# Editing a nanobody against a bacterial tRNA-specific adenosine deaminase

The target was a bacterial tRNA-specific adenosine deaminase: MIFSEEKINNYMDLALDEAKKAGERKEVPIGCIIVDNQTGEVISVGSNEREETQNAIKHAEIIAIEAACAKVGSWRLEHTSLFVTLEPCPMCAGAIINSRIEEVIFGASDPKAGSVGSINNLLAETRYNHQPEVLSGIKEQEAGDLLRNFFREIRRKK

Starting nanobody, numbered sequentially rather than by an antibody scheme: QVQLVESGGGPVEAGGSLRLSCAASGRTSDIASMAWFRQAPGKEREFLSVLILRLGGTSIADSVKGRFTMSRDPAKITVYLQMNGLKPEDTAVYYCAARYDFNLSNIRSEEKYDDWGQGTQVTVSS

Predicted structure:
């Protein structure tokens, strides 16, 4: 791991802030940030936009990766860390591999779609060209509560 | 300084499961991280997993991802290694270790861990 415990905790708080913004827009509250490993600067943010855009691939990670690539002017994110509030799905795990992201930190596990330790683990597959370092369970309770509260509120408004 | 006691090892058939436990006693409030390592006969000690106690986060070695899971007892300083889908190559002595440094650099390196358990033998037969 590149960052201290304090910095990891603070970066996950920033990802949680993006997740809360998505919830306010009636999106599933998932947030993501990408950090430059050399400077510690946040180079991009993303939050879920599937309902707003009616686009199945507008996950927090995809939005953050696209923005990071645009900012650095390259498809390569080799010296970055991705912080996301929910375990990446298969699509986002593939995007992480393709962009060469060095480290992945996530909050809550996703037993239904998670591909970084739940259903499978695409980031541990050595036959791919790239395997990021992974740290799971950071702010897990907060990330999980945010999701549980969001779906509880949707059910109440039927 | 703490005392670490592993338990839960033993013989198991290939494909089976075991749950290892490591109980910490002594000055446990100073522990930053707890980790599992293993050493097969004639091989170097291998990192398996680490749990960062204050944050609750875990990291797991690629060789055992998807099969092994690390967790803790929320009420005490006891960590677990759940091992599923065991293979003969998992046969080893499994060690619990404690680290006091809150800097996460080289968290996989055995020299960063100050206190070690005696180990528990896991033997996986075909």
């Amino acid at each position: 791991m590149i960052f201290s415990e304090e910095k990891i905790n603070n970066y996950m708080d920033l990802a949680l802030d993006e997740a809360k913004k998505a919830g306010e827009r009636k999106e599933v509250p998932i947030g993501c940030i990408i950090v430059d490993n050399q400077t510690g600067e946040v180079i991009s943010v993303g939050s879920n936009e599937r309902e707003e855009t009616q686009n199945a691939i507008k996950h927090a990670e995809i939005i953050a990766i696209e923005a990071a690539c645009a900012k650095v002017g390259s498809w390569r994110l080799e010296h970055t860390s991705l912080f996301v509030t929910l375990e990446p799905c298969p699509m986002c795990a593939g995007a992480i591999i393709n962009s060469r992201i060095e480290e992945v930190i996530f909050g809550a596990s996703d037993p239904k779609a998670g591909s970084v330790g739940s259903i499978n683990n695409l980031l541990a597959e050595t036959r791919y060209n790239h395997q990021p370092e992974v740290l799971s369970g950071i702010k897990e309770q907060e990330a999980g509560d945010l999701l549980r509260n969001f779906f509880r509120e949707i059910r109440r408004k039927k | 300084q703490v005392q670490l006691v592993e338990s839960g090892g033993g013989p198991v058939e290939a494909g089976g499961s075991l749950r290892l436990s490591c109980a910490a006693s002594g000055r446990t409030s100073d522990i930053a991280s707890m980790a599992w390592f293993r050493q097969a006969p004639g091989k170097e000690r291998e990192f398996l997993s680490v749990l960062i106690l204050r944050l609750g986060g875990t990291s797991i070695a690629d060789s055992v991802k998807g099969r092994f899971t690390m967790s803790r007892d929320p009420a005490k300083i006891t960590v677990y290694l759940q091992m599923n889908g065991l293979k003969p190559e998992d046969t080893a002595v499994y060690y619990c270790a404690a680290r006091y440094d809150f800097n996460l650099s080289n968290i996989r390196s055995e020299e960063k861990y100050d206190d070690w358990g005696q180990g528990t033998q896991v033997t996986v037969s075909s």

All structures and changes in binding described here came from a model's prediction of each variant's interface, and none was measured.

Step 1. S59M, in CDR2, made a far better predicted binder. S59 had formed a hydrogen bond to the backbone of target V134, whereas methionine lay against target M1, E133 and L135. A long, flexible, nonpolar side chain probably gained more by covering this target strand than serine had from its polar contact. The variant became the template, the design on which further edits were made.

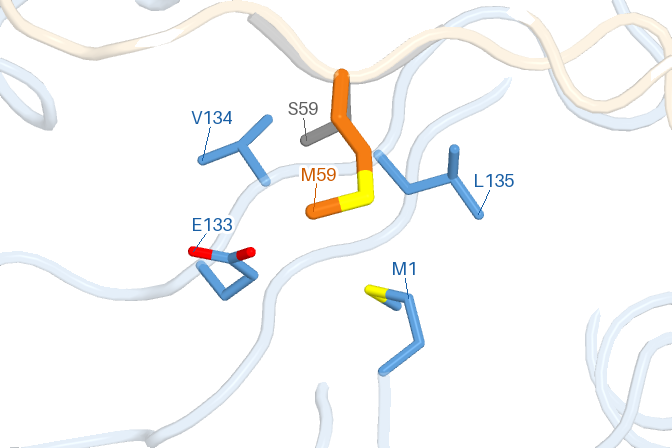
S59M beside target M1, E133, V134 and L135, with the old side chain gray, the new one orange and target residues blue. Only one of the repeated predictions is pictured each time, with dashes for its possible hydrogen bonds; some don't hold up in repeat predictions, and the text doesn't count them.

Step 2. With I52Q, also in CDR2, the nanobody was far less likely to bind, by the model. I52 had rested against target E5 and L135, and the glutamine variant could not be placed reliably on the target. A polar amide was presumably a poor substitute for hydrocarbon next to the target's leucine. The template kept I52.

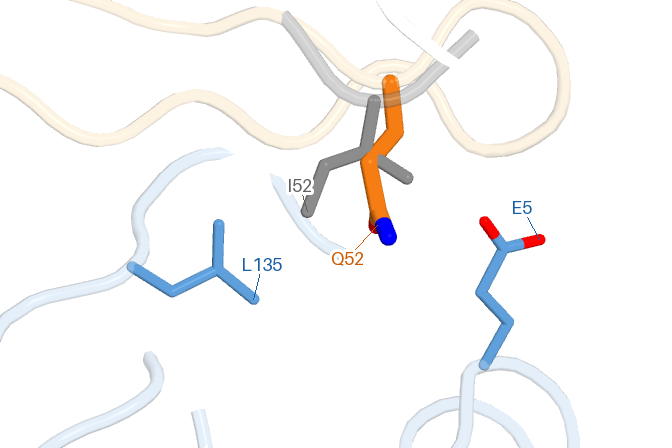
I52Q laid onto the earlier design's pose, with target E5 and L135.

Step 3. The CDR2 edit G57L gave a far poorer predicted binder and was dropped. G57 had only grazed the target stretch from L135 to I138, and with leucine the model found no convincing binding arrangement. Glycine may have been needed because the chains passed too closely for a side chain, or because the loop relied on its backbone freedom.

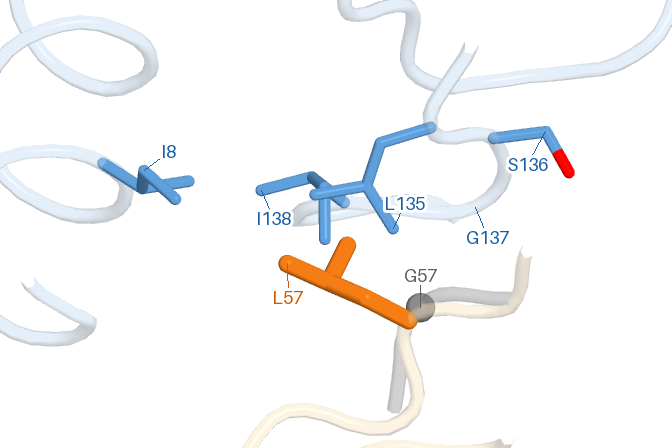
G57L laid onto the earlier design's pose, with target I8 and L135 to I138.

Step 4. R108N, in CDR3, left the design less likely to bind, by the model. R108 had formed a salt bridge with target E133, which the shorter, neutral asparagine hardly reached. Binder L104 gained a contact with target S4, while binder M59 lost its contact with target L135. Loss of the charge pair was the simplest explanation, and R108 stayed.

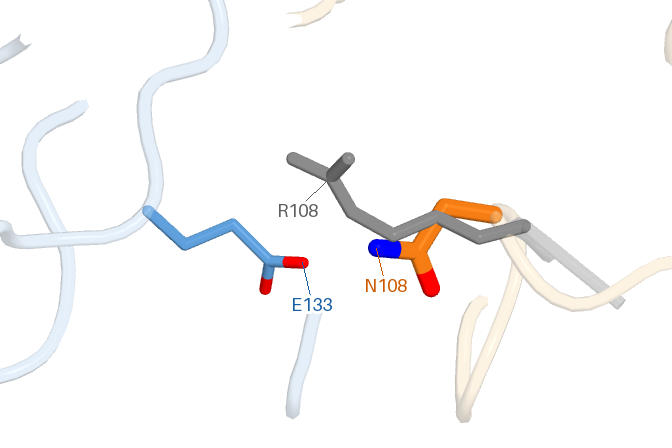
R108N with target E133.

Step 5. R54E, in CDR2, produced a poorer predicted binder. R54 had made only marginal contact with target E5, but the edit put a negative charge close to that glutamate. Repulsion probably accounted for the decline, suggesting that charge could matter even where there was little direct contact. The template was unchanged.

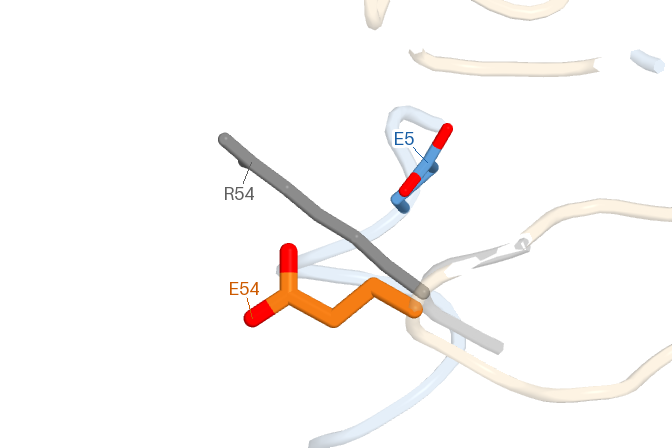
R54E with target E5.

Step 6. A32Y in CDR1 and I52M in CDR2 together made binding far less likely, by the model, and neither was kept. A32 had brushed target E5, and I52 had sat against target E5 and L135. The variant had no dependable placement. The bulky tyrosine or the more flexible methionine could have disturbed the fit, but their effects could not be separated.

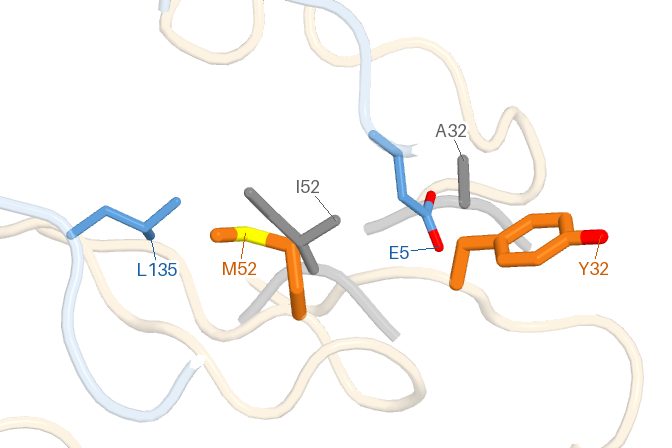
I52M and A32Y with target E5 and L135.

Step 7. The CDR3 pair F102R and L104S was a far poorer predicted binder and was discarded. Arginine, like F102 before it, only skimmed target E5, despite its complementary charge. L104 had leaned on target M1 and E5, while serine touched M1 and S4 and hydrogen-bonded to the E5 backbone. Binder I107 picked up target M1, and binder M59 lost target L135. The new contacts apparently did not make up for removing two hydrophobic side chains, though either edit could have been responsible.

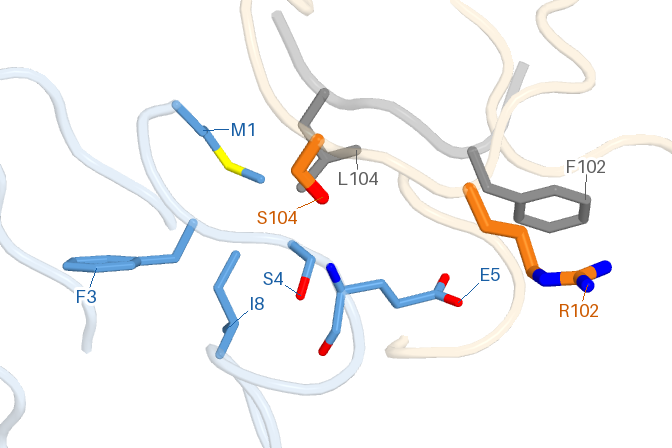
L104S and F102R with target M1, F3, S4, E5 and I8.

Step 8. Combining M59S with the CDR3 edit E111R gave a design far less likely to bind, by the model. Serine recovered its hydrogen bond to the backbone of target V134 but gave up methionine's packing against M1, E133 and L135. Binder position 111 had no consistent target contact with either residue. Since step 1 had isolated the opposite exchange at position 59, losing methionine was the probable cause. The template kept M59 and E111.

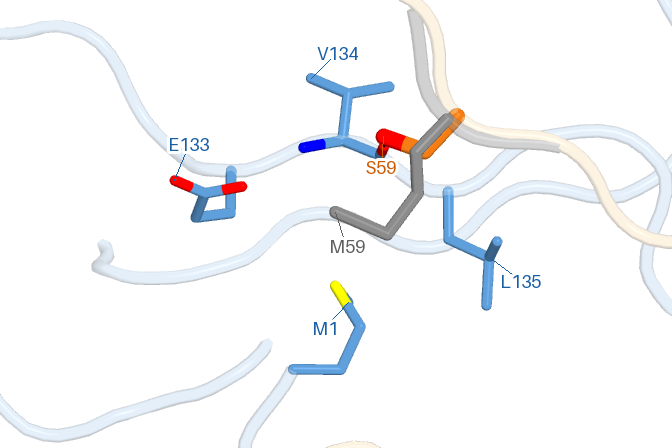
M59S with target M1, E133, V134 and L135.

Step 9. G57A with T58V, both in CDR2, yielded a far poorer predicted binder, so the template stood. T58 had held target S136 through a backbone-to-backbone hydrogen bond and a further hydrogen bond, while G57 lay lightly along target L135 to I138. The model could not settle on a position for the variant. Crowding at 57 would have agreed with step 3, but removal of the threonine hydroxyl may also have contributed.

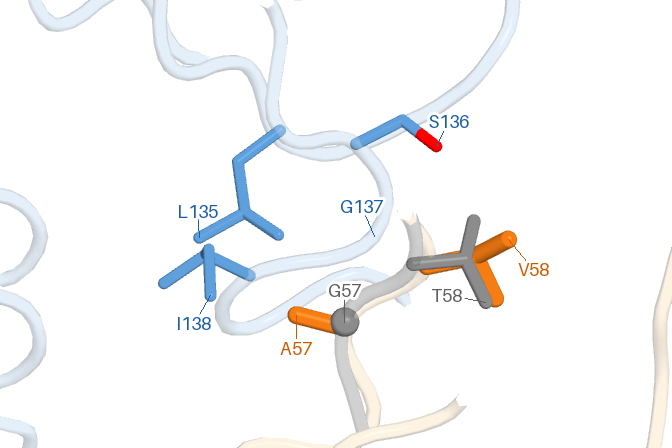
G57A and T58V with target L135, S136, G137 and I138.

Step 10. I52L and L55I, in CDR2, made a better predicted binder, and both entered the template. L52 kept the contact with target L135 and gave up the one with E5. L55 had met target E5, I8 and I138, and isoleucine reached N9 as well. Both edits preserved size and hydrophobicity while moving a branch point, which perhaps improved the fit against the target's first helix and the neighboring strand. Neither was tested alone.

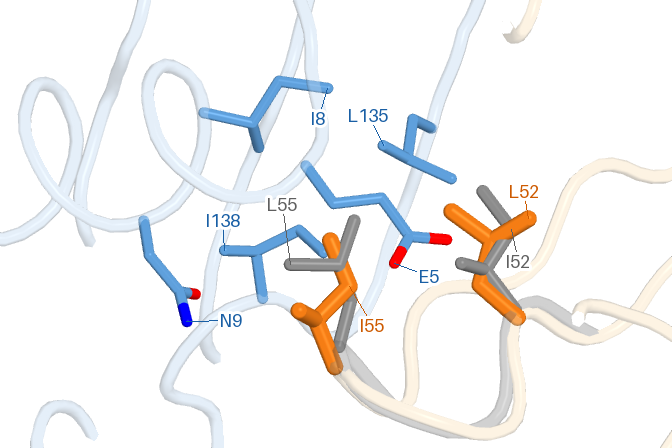
L55I and I52L with target E5, I8, N9, L135 and I138.

Step 11. After I55K, the design was far less likely to bind, by the model. I55 had nestled among target E5, I8, N9 and I138, whereas the lysine variant gave no trustworthy complex. Although E5 offered an opposite charge, placing a charged group beside two target isoleucines was probably too costly. I55 was retained.

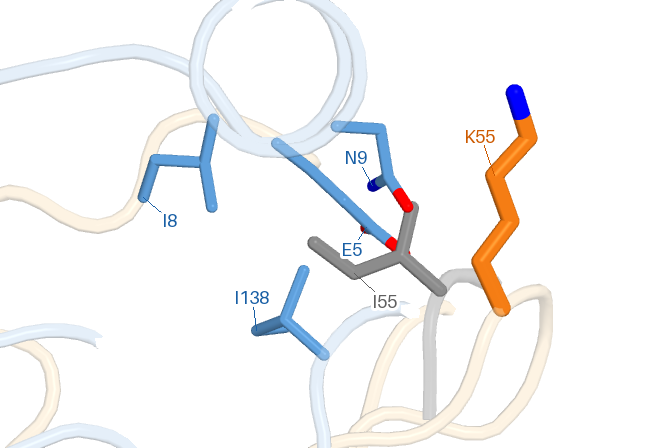
I55K with target E5, I8, N9 and I138.

Step 12. R108H resulted in a far poorer predicted binder and was not carried forward. The salt bridge to target E133 gave way to a glancing contact, and a new contact between binder L52 and target E5 did not compensate. Histidine is shorter than arginine and mostly uncharged at neutral pH. Together with step 4, this suggested that the position needed reach and a positive charge.

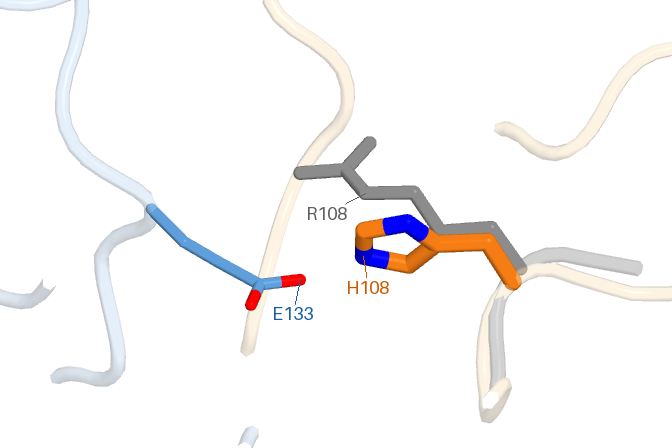
R108H with target E133.

Step 13. G56H in CDR2 and S105W in CDR3 made the nanobody less likely to bind, by the model, and both were dropped. G56 had faint contact with target G137, and histidine added only an equally faint one with S136. S105 had scarcely met target M1, while W105 formed a backbone hydrogen bond with it and rested on target I2. These added contacts did not explain the decline.

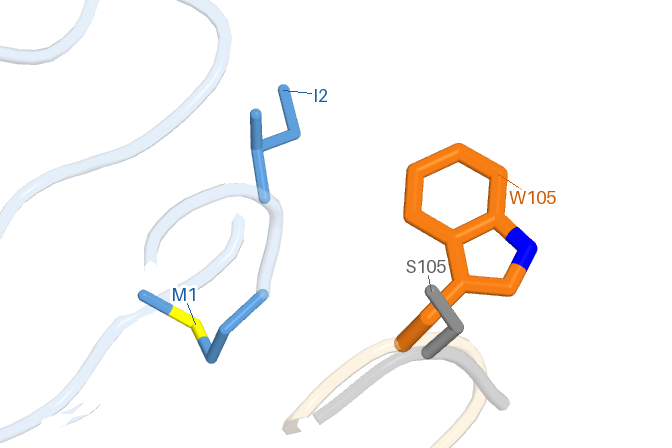
S105W with target M1 and I2.

Step 14. T58W in CDR2 with I107V in CDR3 gave a far better predicted binder, which became the template. W58 preserved the backbone hydrogen bond to target S136 and spread across S136, G137 and E140. Position 107 had no lasting target contact before or after. Elsewhere, binder M59 traded target M1 for V134, binder F102 settled against target E5 and I8, and binder L104 left target M1 and E5. The broad indole ring was a plausible source of the gain, but V107 might have helped to reposition CDR3.

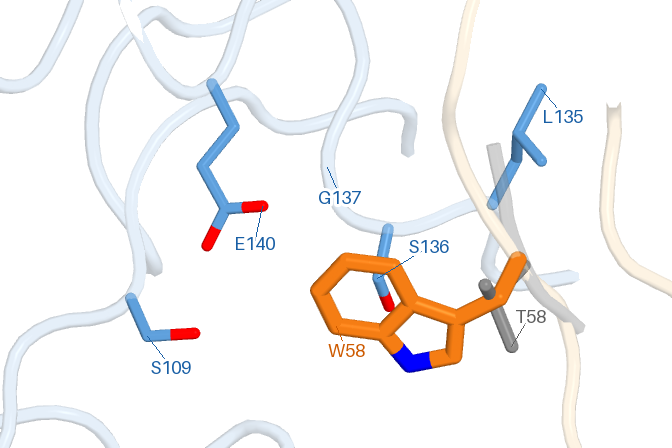
T58W with target S109, L135, S136, G137 and E140.

Step 15. W58T together with N103S, in CDR3, made binding far less likely, by the model. Threonine hydrogen-bonded to target S136 but lacked tryptophan's packing, and serine lost the hydrogen bond from N103 to the backbone of target I2. Binder F102 came away from target E5 and I8, binder M59 shifted from target V134 to M1 and E133, and binder K65 gained target A124. V107 was still present, so it did not appear sufficient to hold the arrangement of step 14. Either edit could have done the damage, and neither was kept.

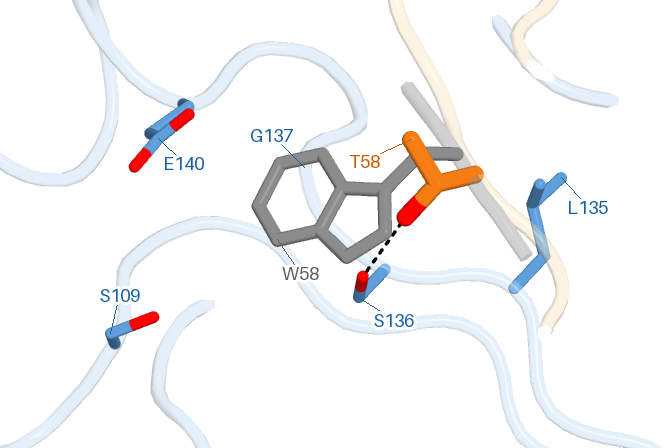
W58T with target S109, L135, S136, G137 and E140.

Step 16. W58L and N103L produced a far poorer predicted binder, leaving the template as it was. W58 had covered target S136, G137 and E140, and N103 had bonded to the backbone of target I2, but the variant's position on the target was uncertain. Leucine offers neither a broad ring nor a hydrogen-bonding side chain, so hydrophobicity alone seemed insufficient at one or both sites.

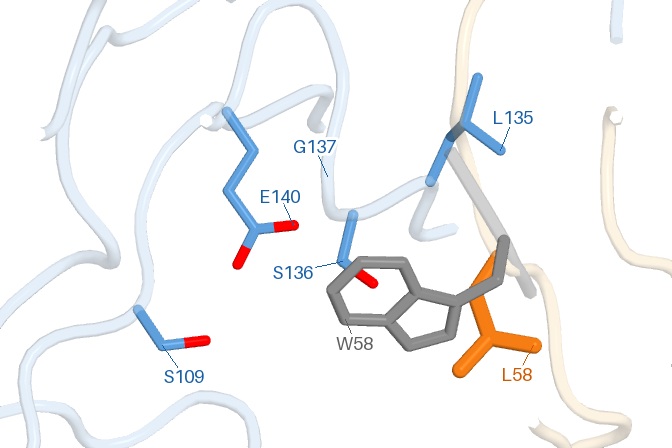
W58L with target S109, L135, S136, G137 and E140.

Step 17. With F102L, the design was far less likely to bind, by the model. F102 had pressed against target E5 and I8 and made a backbone hydrogen bond to E5, which leucine only grazed. The salt bridge from binder R54 to target E5 disappeared, as did the backbone bond from binder L104 to target F3. Binder M59 left target V134 for M1 and E133, and L104 also met M1. The aromatic ring probably supported the surrounding interface, and F102 stayed.

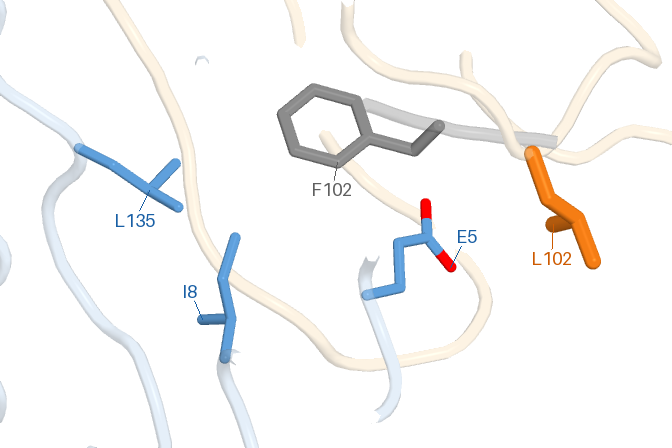
F102L with target E5, I8 and L135.

Step 18. L104V was a far poorer predicted binder and was set aside. L104 had fitted against target I2 and E103, with its backbone hydrogen-bonded to that of target F3. Valine met target M1 and E5 instead. Binder F102 lost target I8, and binder M59 again moved from target V134 to M1 and E133. The shorter, beta-branched side chain seemed unable to hold CDR3 in the same alignment with the target's N-terminus.

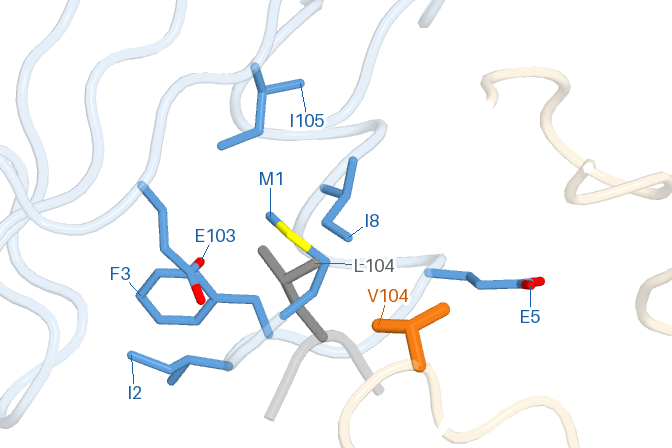
L104V with target M1, I2, F3, E5, I8, E103 and I105.

The best design overall was the template from step 14, carrying I52L, L55I, T58W, S59M and I107V. It was a far better predicted binder than the starting nanobody, and its interface was modelled with confidence.

Final sequence: QVQLVESGGGPVEAGGSLRLSCAASGRTSDIASMAWFRQAPGKEREFLSVLLLRIGGWMIADSVKGRFTMSRDPAKITVYLQMNGLKPEDTAVYYCAARYDFNLSNVRSEEKYDDWGQGTQVTVSS

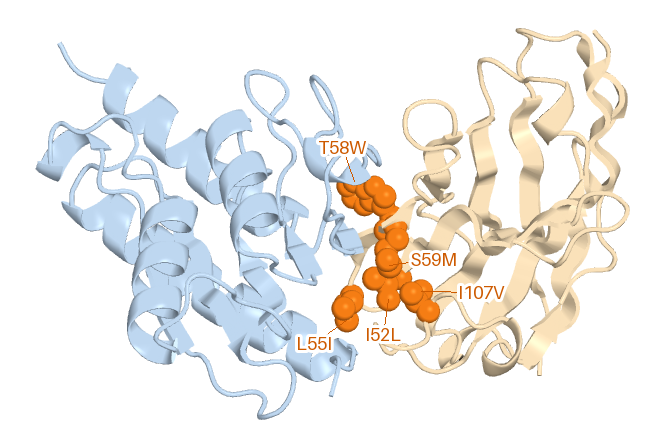
The whole final complex, with the target pale blue, the binder pale orange and side chains that differ from the start as orange spheres.

Against this target, the predictions favored a largely hydrophobic CDR2 along target V134 to E140 and the first helix. That meant branched aliphatic side chains at binder 52 and 55, facing target L135 and the I8 and I138 patch respectively, and methionine at 59 over target V134 and L135. They also favored glycine at binder 57 and tryptophan at 58, with its backbone paired to target S136. Of the retained edits, only S59M was tested alone.

In CDR3, the predictions favored an aromatic ring at 102 against target E5 and I8, leucine at 104 against target I2 and E103, and arginine at 108 opposite target E133. Binder N103, bonded to the backbone of target I2, had less direct support, and R54 in CDR2 supplied a partner for target E5. The predictions disfavored a polar residue at binder 52, a charge at 55, an acid at 54, bulk at 57, smaller side chains at 102 or 104, and short, neutral replacements at 108.